# Side-chain variants of a minibinder against a Corynebacterium HIT family protein

Target, a histidine triad (HIT) family protein from Corynebacterium, or possibly one domain of it: MSTVFTKIINGEIPGRFVYRDETVAAFLTIEPIAYGHTLVVPVAEVDKWTDLDTEVWLHANEVAQEIGKAVINAFGSERAGYLIAGFEVPHAHIHVFPANDMSGYSLQNIMRADDTDPAEMDAAAAKLRAELGTGEDGRR

Starting design, a 70-residue minibinder: NARAVRFRHRAYRLAIGYLRQQYAAARRKGSPAAPASLATLERFERGFEAFLPEYEREMALDRERQRRRQ

Structure prediction before any mutation:
């Protein structure tokens, strides 16, 4: 059975993509800590990041770094947060999000999907795409 | 087992969340994709509803197993 992230990547479930290539896709989480919170997801459906093929892992981190720069530029945050947890979806993914202090890592600050503003979500995706030079499908 | 059904439960909730956000956006914009988006959402909602009895059974068995360990 494919994961929800594989279903998003193959188009069965929608996502707000900001980057996409043959190896990695990046799209906004529907439960953001802050607007601009992005998931960087290998196309390869591997549960633990420690089991990823090294070349895939390295490219995922190249993409995560680019998204981190885009997040800082688009949202003016002091830093980009970087986190791998992996306890809820068995598909490796890197969280990259705007962060101004340690409270930016607080799970208590996660917005519920119902509490997100759709206009803010659309604007966040558009800002990140502009920074990355990508289209609405996340491709260059 | 309980771990597997927890992952499936979370997967359904996430999938439905993404689909609901997309359908709401498509409807608001008057997109011609809105009917297909709704159909996909309803298919996942039916799947989740059908899965819930298995989830509840496995969670009950897990609670019994945890109680016996103490």
């Amino acid at each position: 059975m494919s994961t929800v992230f594989t279903k998003i990547i193959n188009g069965e479930i929608p996502g707000r993509f900001v980057y996409r290539d043959e190896t990695v896709a990046a799209f906004l989480t529907i439960e953001p800590i802050a607007y601009g919170h992005t998931l960087v997801v290998p196309v390869a459906e591997v549960d633990k990041w420690t089991d990823l093929d090294t070349e895939v892992w390295l490219h995922a981190n190249e993409v995560a770094q680019e998204i981190g720069k885009a997040v800082i530029n688009a949202f003016g945050s002091e830093r980009a947060g970087y986190l791998i947890a992996g306890f809820e979806v068995p598909h490796a993914h890197i969280h990259v999000f705007p962060a101004n202090d340690m409270s930016g890592y607080s799970l208590q600050n996660i917005m519920r999907a119902d509490d997100t503003d759709p206009a803010e979500m659309d604007a966040a995706a558009a800002k990140l795409r502009a920074e990355l030079g990508t289209g609405e499908d996340g491709r260059r | 087992n309980a771990r597997a059904v927890r992952f499936r439960h979370r997967a359904y909730r996430l999938a439905i969340g993404y689909l609901r956000q997309q359908y709401a956006a498509a409807r608001r914009k008057g997109s011609p994709a809105a009917p297909a988006s709704l159909a996909t959402l309803e298919r996942f909602e039916r799947g989740f509803e059908a899965f819930l009895p298995e989830y509840e059974r496995e969670m009950a068995l897990d609670r019994e197993r945890q109680r016996r360990r103490q």

The site was made largely of loops and helices. At its center lay a nonpolar patch formed by target Val4, Ile8, Ile13, Pro14 and Ile30, covered by Leu14, Ala15, Tyr18 and Leu19 from the binder's first helix and Phe44 from its second. On one side, binder Arg10 paired with target Glu31 and Glu88. On the other, binder Gln21 hydrogen-bonded to target Arg16 and Thr116, and binder Arg28 paired with target Asp122.

All structures and binding effects described here were computed, and none was measured.

## Trial 1: Ala11Ile

Ala11Ile, in the binder's first helix, came out behind the starting design in the prediction. The alanine had only grazed target Val4, and with isoleucine the binder could not be placed reliably. Isoleucine branches right beside the backbone, which may have been awkward at this point on the helix. The starting design remained the running best.

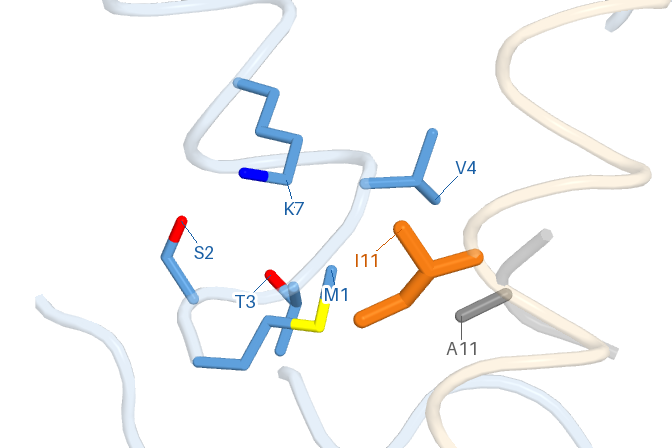
Ala11Ile near target Met1, Thr3, Val4 and Lys7, with the old side chain in gray, the new one in orange and target residues in blue. Dashes in these pictures mark polar contacts in a single prediction; a bond that most other predictions lack is treated as absent in the text.

## Trial 2: Arg43Lys

Arg43Lys, in the second helix, was predicted to be harmless but brought no gain. Neither side chain kept up a contact with the target in this comparison, and the positive charge was preserved, which probably explains the indifference. The change was not kept.

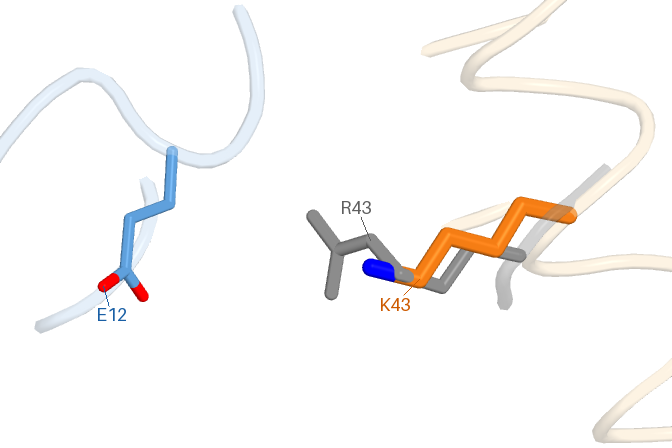
Arg43Lys, shown with target Glu12.

## Trial 3: Ala11Phe

Ala11Phe came out ahead of the starting design in the prediction. Where alanine had scarcely reached target Val4, the phenyl ring lay against target Met1, Thr3, Val4 and Lys7. Unlike isoleucine, phenylalanine carries its bulk beyond an unbranched first carbon, which plausibly let it cover the target's N-terminal surface without crowding near the binder's backbone. This variant became the running best.

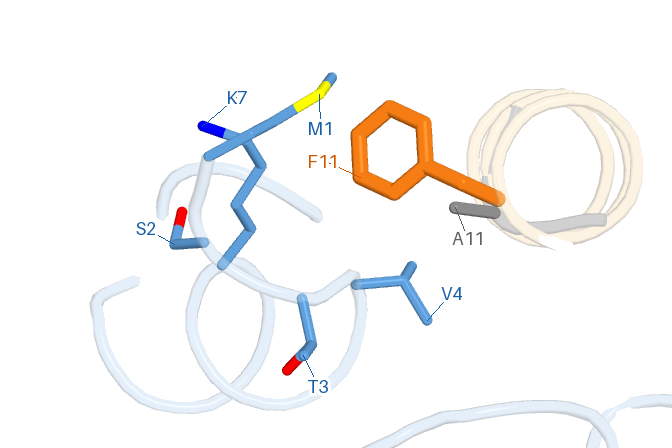
Ala11Phe among target Met1, Thr3, Val4 and Lys7.

## Trial 4: Gly17Val

Gly17Val was predicted to be very harmful relative to the new running best. The glycine, in the first helix, sat just within reach of target Ile30, and the valine variant gave no dependable model of the complex. The lack of a side chain may be what allowed the helix to approach so closely, so the light contact need not have meant spare room. Glycine stayed.

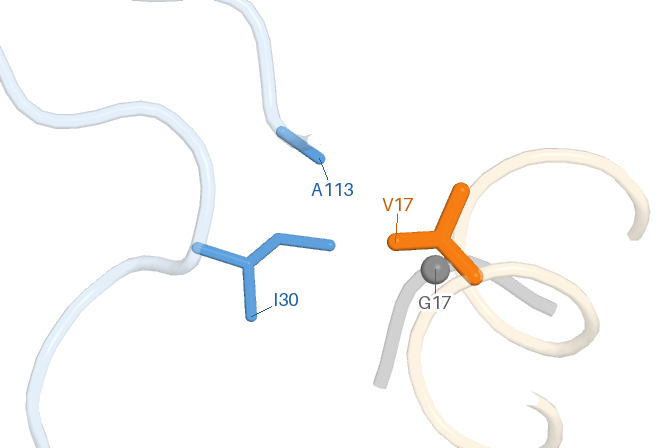
Gly17Val beside target Ile30 and Ala113.

## Trial 5: Leu14Phe

With Leu14Phe, the design fell behind the running best in the prediction. In the first helix, leucine had rested on target Val4 and Ile30; phenylalanine kept Val4 but traded Ile30 for target Glu88 and Val89. Binder Arg10 lost its salt bridges to target Glu31 and Glu88 and bonded to the Glu88 backbone instead, while binder Phe7 left Glu88 for target Met1 and Thr3. The ring may have fitted the central patch less well and displaced its neighbors. Leucine was retained.

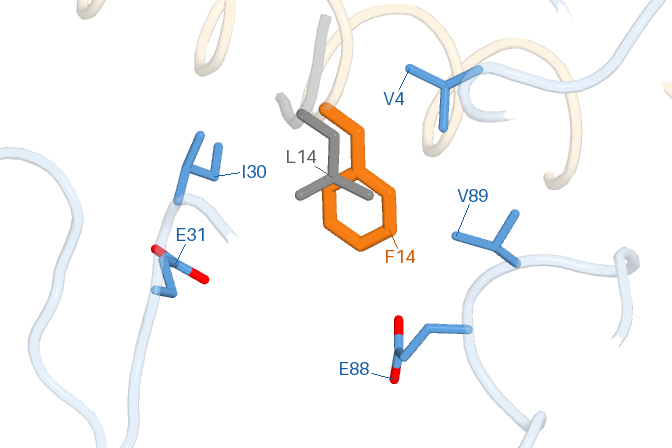
Leu14Phe with target Val4, Ile30, Glu31, Glu88 and Val89.

## Trial 6: Ala15Tyr/Gln22Asn

The first-helix pair Ala15Tyr/Gln22Asn came out far behind in the prediction and was dropped. Binder Ala15 had brushed target Val4 and Ile13, and binder Gln22 had leaned on target Pro14. No trustworthy arrangement emerged for the variant. Tyrosine may have been too large for the space, or asparagine too short to reach the proline, but the effects could not be separated.

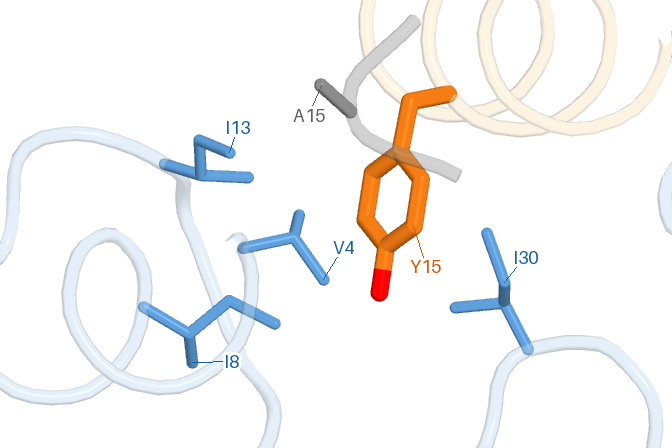
Ala15Tyr facing target Val4, Ile8, Ile13 and Ile30.

## Trial 7: Tyr18His

Tyr18His finished about level with the running best in the prediction. From the middle of the first helix, either ring nestled against target Ile8, Ile13, Pro14 and Ile30. The tyrosine's hydrogen bond to the backbone of target Leu28 gave way to a histidine bond to the backbone of target Pro14, and binder Ala15 settled onto target Ile13. A flat ring with a polar group seemed sufficient here. The running best kept tyrosine.

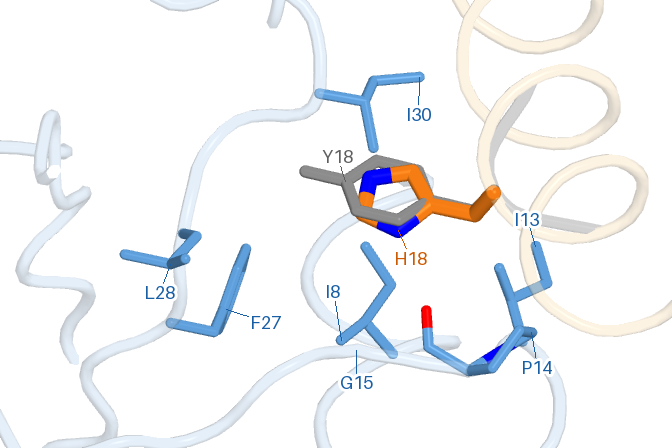
Tyr18His surrounded by target Ile8, Ile13, Pro14, Leu28 and Ile30.

## Trial 8: Gln21Val/Phe44Val

Gln21Val/Phe44Val, a change in each helix, was predicted to be strongly harmful. Binder Gln21 had hydrogen-bonded to target Arg16 and Thr116 while touching Ile30, and binder Phe44 had covered target Ile13. The variant's position on the target was uncertain. Valine can neither make those hydrogen bonds nor reach as far as a phenyl ring, so either change could have been responsible. Neither was kept.

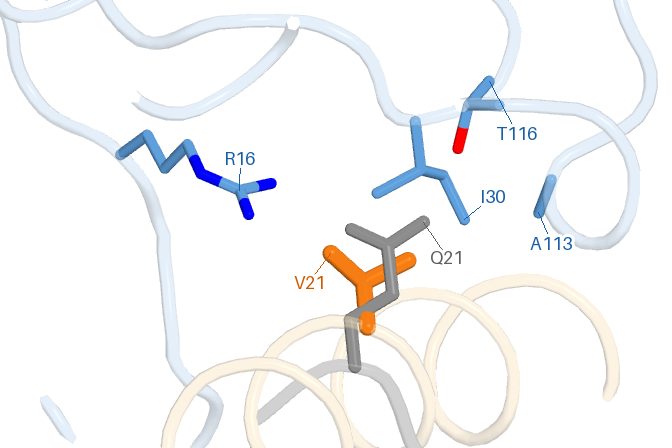
Gln21Val near target Arg16, Ile30, Ala113 and Thr116.

## Trial 9: Gly17Asp/Phe44Trp

Gly17Asp/Phe44Trp landed far behind the running best in the prediction and was set aside. Binder Gly17 had lain close to target Ile30 and binder Phe44 against target Ile13, but the variant yielded no credible complex. A charged side chain at position 17 could have been enough to cause this, given the result with valine, although the larger ring at position 44 may also have contributed.

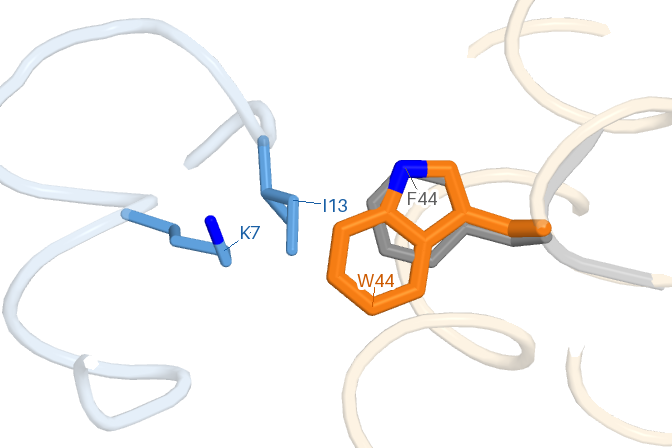
Phe44Trp, laid onto the earlier design's pose, with target Lys7 and Ile13.

## Trial 10: Phe7Met

Phe7Met, early in the first helix, was predicted to be harmless, with no advantage. Phenylalanine had contacted target Glu88 and Pro90, whereas methionine held only Pro90. Binder Ala15 gained target Ile13 and binder Leu14 lost target Ile30. Binder Tyr18 picked up target Phe27 while giving up Pro14 and its bond to the Leu28 backbone. These shifts apparently balanced out, and phenylalanine stayed.

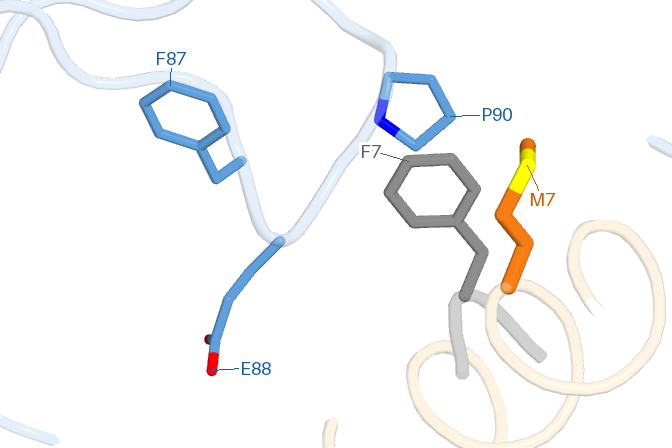
Phe7Met alongside target Phe87, Glu88 and Pro90.

## Trial 11: Arg8Tyr

The prediction put Arg8Tyr far behind the running best. This first-helix arginine had made only glancing contact with target Met1, yet the tyrosine variant could not be positioned with any certainty. The contacts did not explain so large a loss. Arginine was retained.

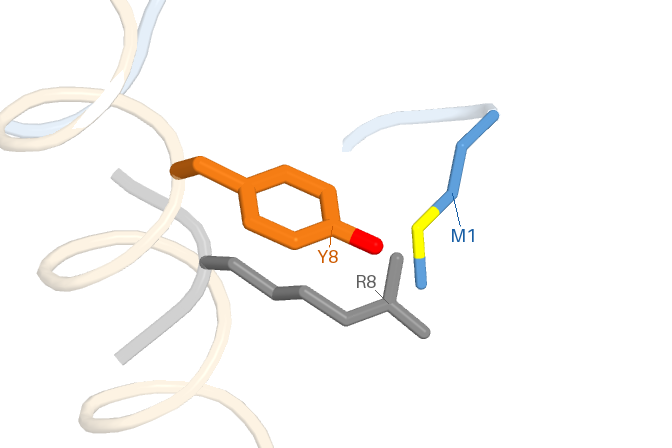
Arg8Tyr, superimposed on the earlier design's pose, near target Met1.

## Trial 12: Arg8Trp/Ala15Glu

Together, Arg8Trp/Ala15Glu were predicted to be very harmful. Binder Arg8 had lightly touched target Met1, as binder Ala15 had target Val4 and Ile13, and the variant had no reliable placement. Glutamate would put a charge against nonpolar surface, which is usually costly. However, an aromatic ring at position 8 had already done badly alone, so the blame could not be assigned. Both changes were discarded.

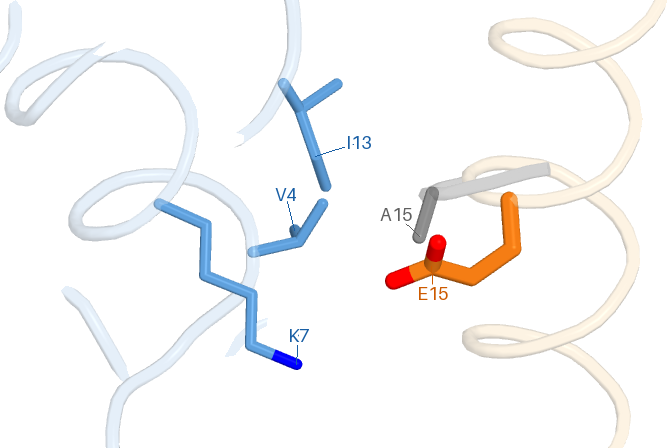
Ala15Glu with target Val4, Lys7 and Ile13.

## Trial 13: Phe11Met

Phe11Met came out roughly even with the running best in the prediction. Methionine kept the ring's contacts with target Thr3 and Val4, lost Met1 and Lys7, and added Val89. Binder Phe7 moved from target Glu88 to Met1, and binder Gln21 gained a hydrogen bond to the backbone of target Ile30. A long nonpolar side chain without a branch near the backbone thus seemed to suit position 11, aromatic or not.

Binder Arg10 again exchanged its salt bridges to target Glu31 and Glu88 for a bond to the Glu88 backbone. As there was no net cost this time, that exchange alone probably did not account for the Leu14Phe result. Phe11 remained in the running best.

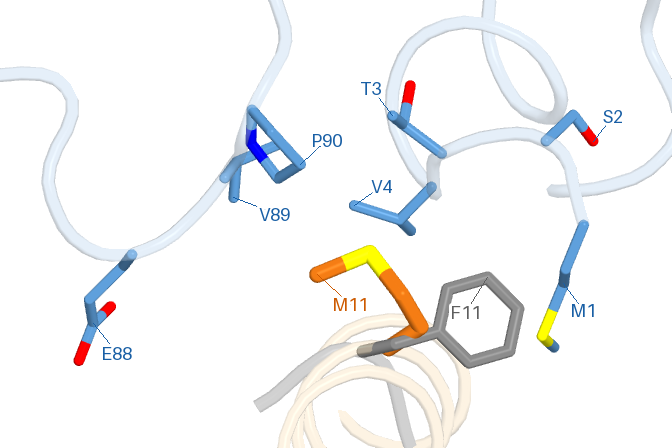
Phe11Met near target Met1, Thr3, Val4 and Val89.

## Trial 14: Gly17Trp

Gly17Trp was predicted to be severely harmful and was not kept. Glycine's slight contact with target Ile30 gave way to a model too uncertain to interpret. Valine and tryptophan had now each done badly as single changes, and aspartate as part of a pair. Their differing chemistry suggested a simple shortage of space.

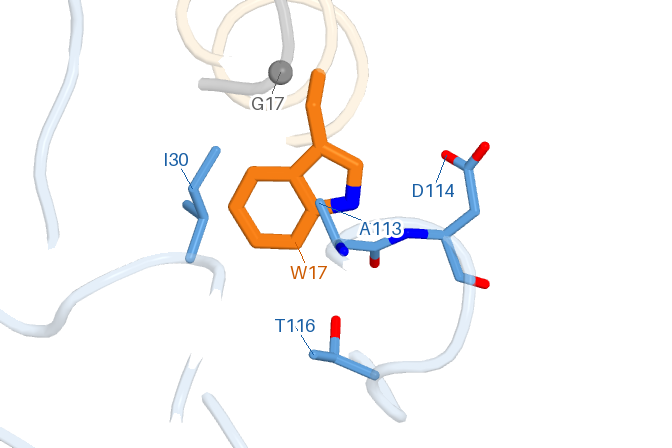
Gly17Trp, laid onto the earlier design's pose, with target Ile30, Ala113, Asp114 and Thr116.

## Trial 15: Leu19Trp

Leu19Trp, in the first helix, came out far behind in the prediction. Leucine had sat against target Pro14, and no convincing complex was obtained with tryptophan. Although aromatic rings often stack well on proline, the rigid indole may have been too big to fit beside this target loop. Leucine stayed.

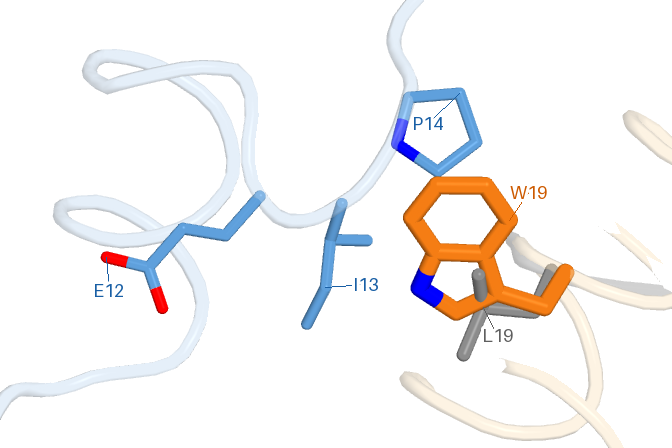
Leu19Trp, overlaid on the earlier design's pose, beside target Glu12, Ile13 and Pro14.

## Trial 16: Gln21Asn

Gln21Asn, in the first helix, came out far ahead in the prediction. Asparagine preserved the glutamine's hydrogen bond to target Arg16 and its contact with Ile30, bonded to target Thr116 through the backbone, and added packing against target Pro118. Binder Arg20 formed a salt bridge with target Asp114, binder Gln22 met target Arg16, and binder Tyr18 bonded to the backbone of target Ile30. In exchange, binder Leu14 lost target Ile30 and binder Tyr18 lost target Pro14.

Shortening the side chain by one carbon while keeping its amide may have let the helix sit closer to the target segment around Thr116. Valine, also short, had offered no such polar group. The running best now carried Ala11Phe/Gln21Asn.

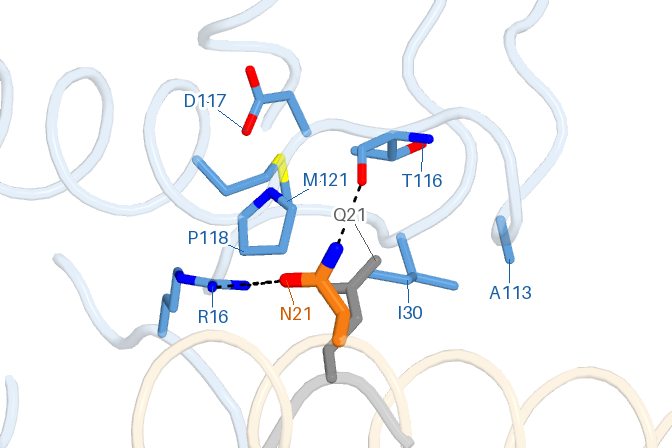
Gln21Asn among target Arg16, Ile30, Thr116 and Pro118.

## Trial 17: Ala25Ser/Ser37Ile

Ala25Ser/Ser37Ile was predicted to be helpful. In the first helix, binder Ala25 had only skimmed target Arg16, Pro118 and Asp122, whereas serine hydrogen-bonded to Asp122. In the second, binder Ser37 had had no lasting contact, and isoleucine just reached target Pro14. Binder Ala24 also came to rest on target Pro118. A small hydroxyl suits a nearby carboxylate, but isoleucine may have helped too, and neither change was tried alone. Both entered the running best.

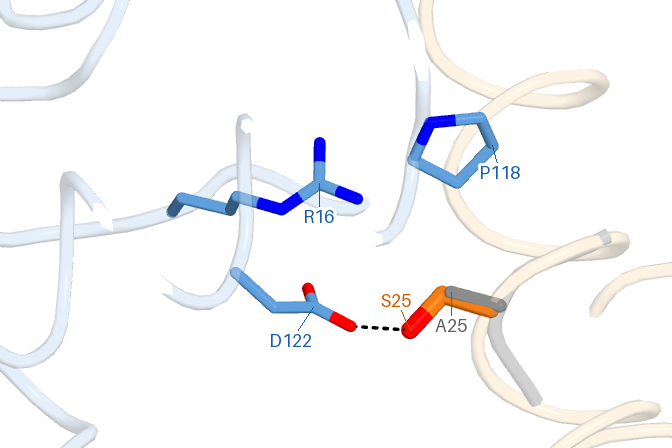
Ala25Ser with target Arg16, Pro118 and Asp122.

## Ala11Phe/Gln21Asn/Ala25Ser/Ser37Ile

The best design overall combined these four changes. It came out far ahead of the start in the prediction, and its interface was modelled with confidence.

Final sequence: NARAVRFRHRFYRLAIGYLRNQYASARRKGSPAAPAILATLERFERGFEAFLPEYEREMALDRERQRRRQ

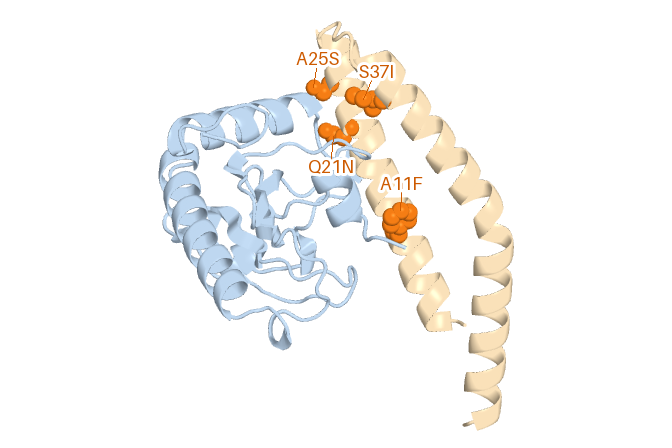
The whole final complex, with the target in pale blue, the binder in pale orange and the side chains that differ from the start as orange spheres.

## What this target wants from a binder

The predictions favored an interface carried mainly by one helix. Binder Leu14, Tyr18 and Leu19, supported by Phe44 from the second helix, covered the target's central nonpolar patch, and histidine served about equally at position 18. Binder position 11 did best with phenylalanine or methionine reaching target Thr3 and Val4, and either residue also suited position 7 against target Pro90.

At the polar end, the predictions favored short hydrogen-bonding side chains: above all asparagine at binder position 21, facing target Arg16 and Thr116, and also serine at 25, facing target Asp122, in combination with isoleucine at 37. Basic binder residues met the target's acidic rim in the final model, Arg10 at Glu31 and Glu88, Arg20 at Asp114, Arg28 and Lys29 at Asp122, and Arg43 at Glu12, though none of these pairings was shown to be essential.

The predictions favored leaving glycine at binder position 17, and disfavored isoleucine at 11 and the aromatic replacements tried at 8, 14 and 19. Tyrosine or glutamate at 15, valine at 21, asparagine at 22 and valine or tryptophan at 44 appeared only in pairs that did badly, so the case against each is less certain.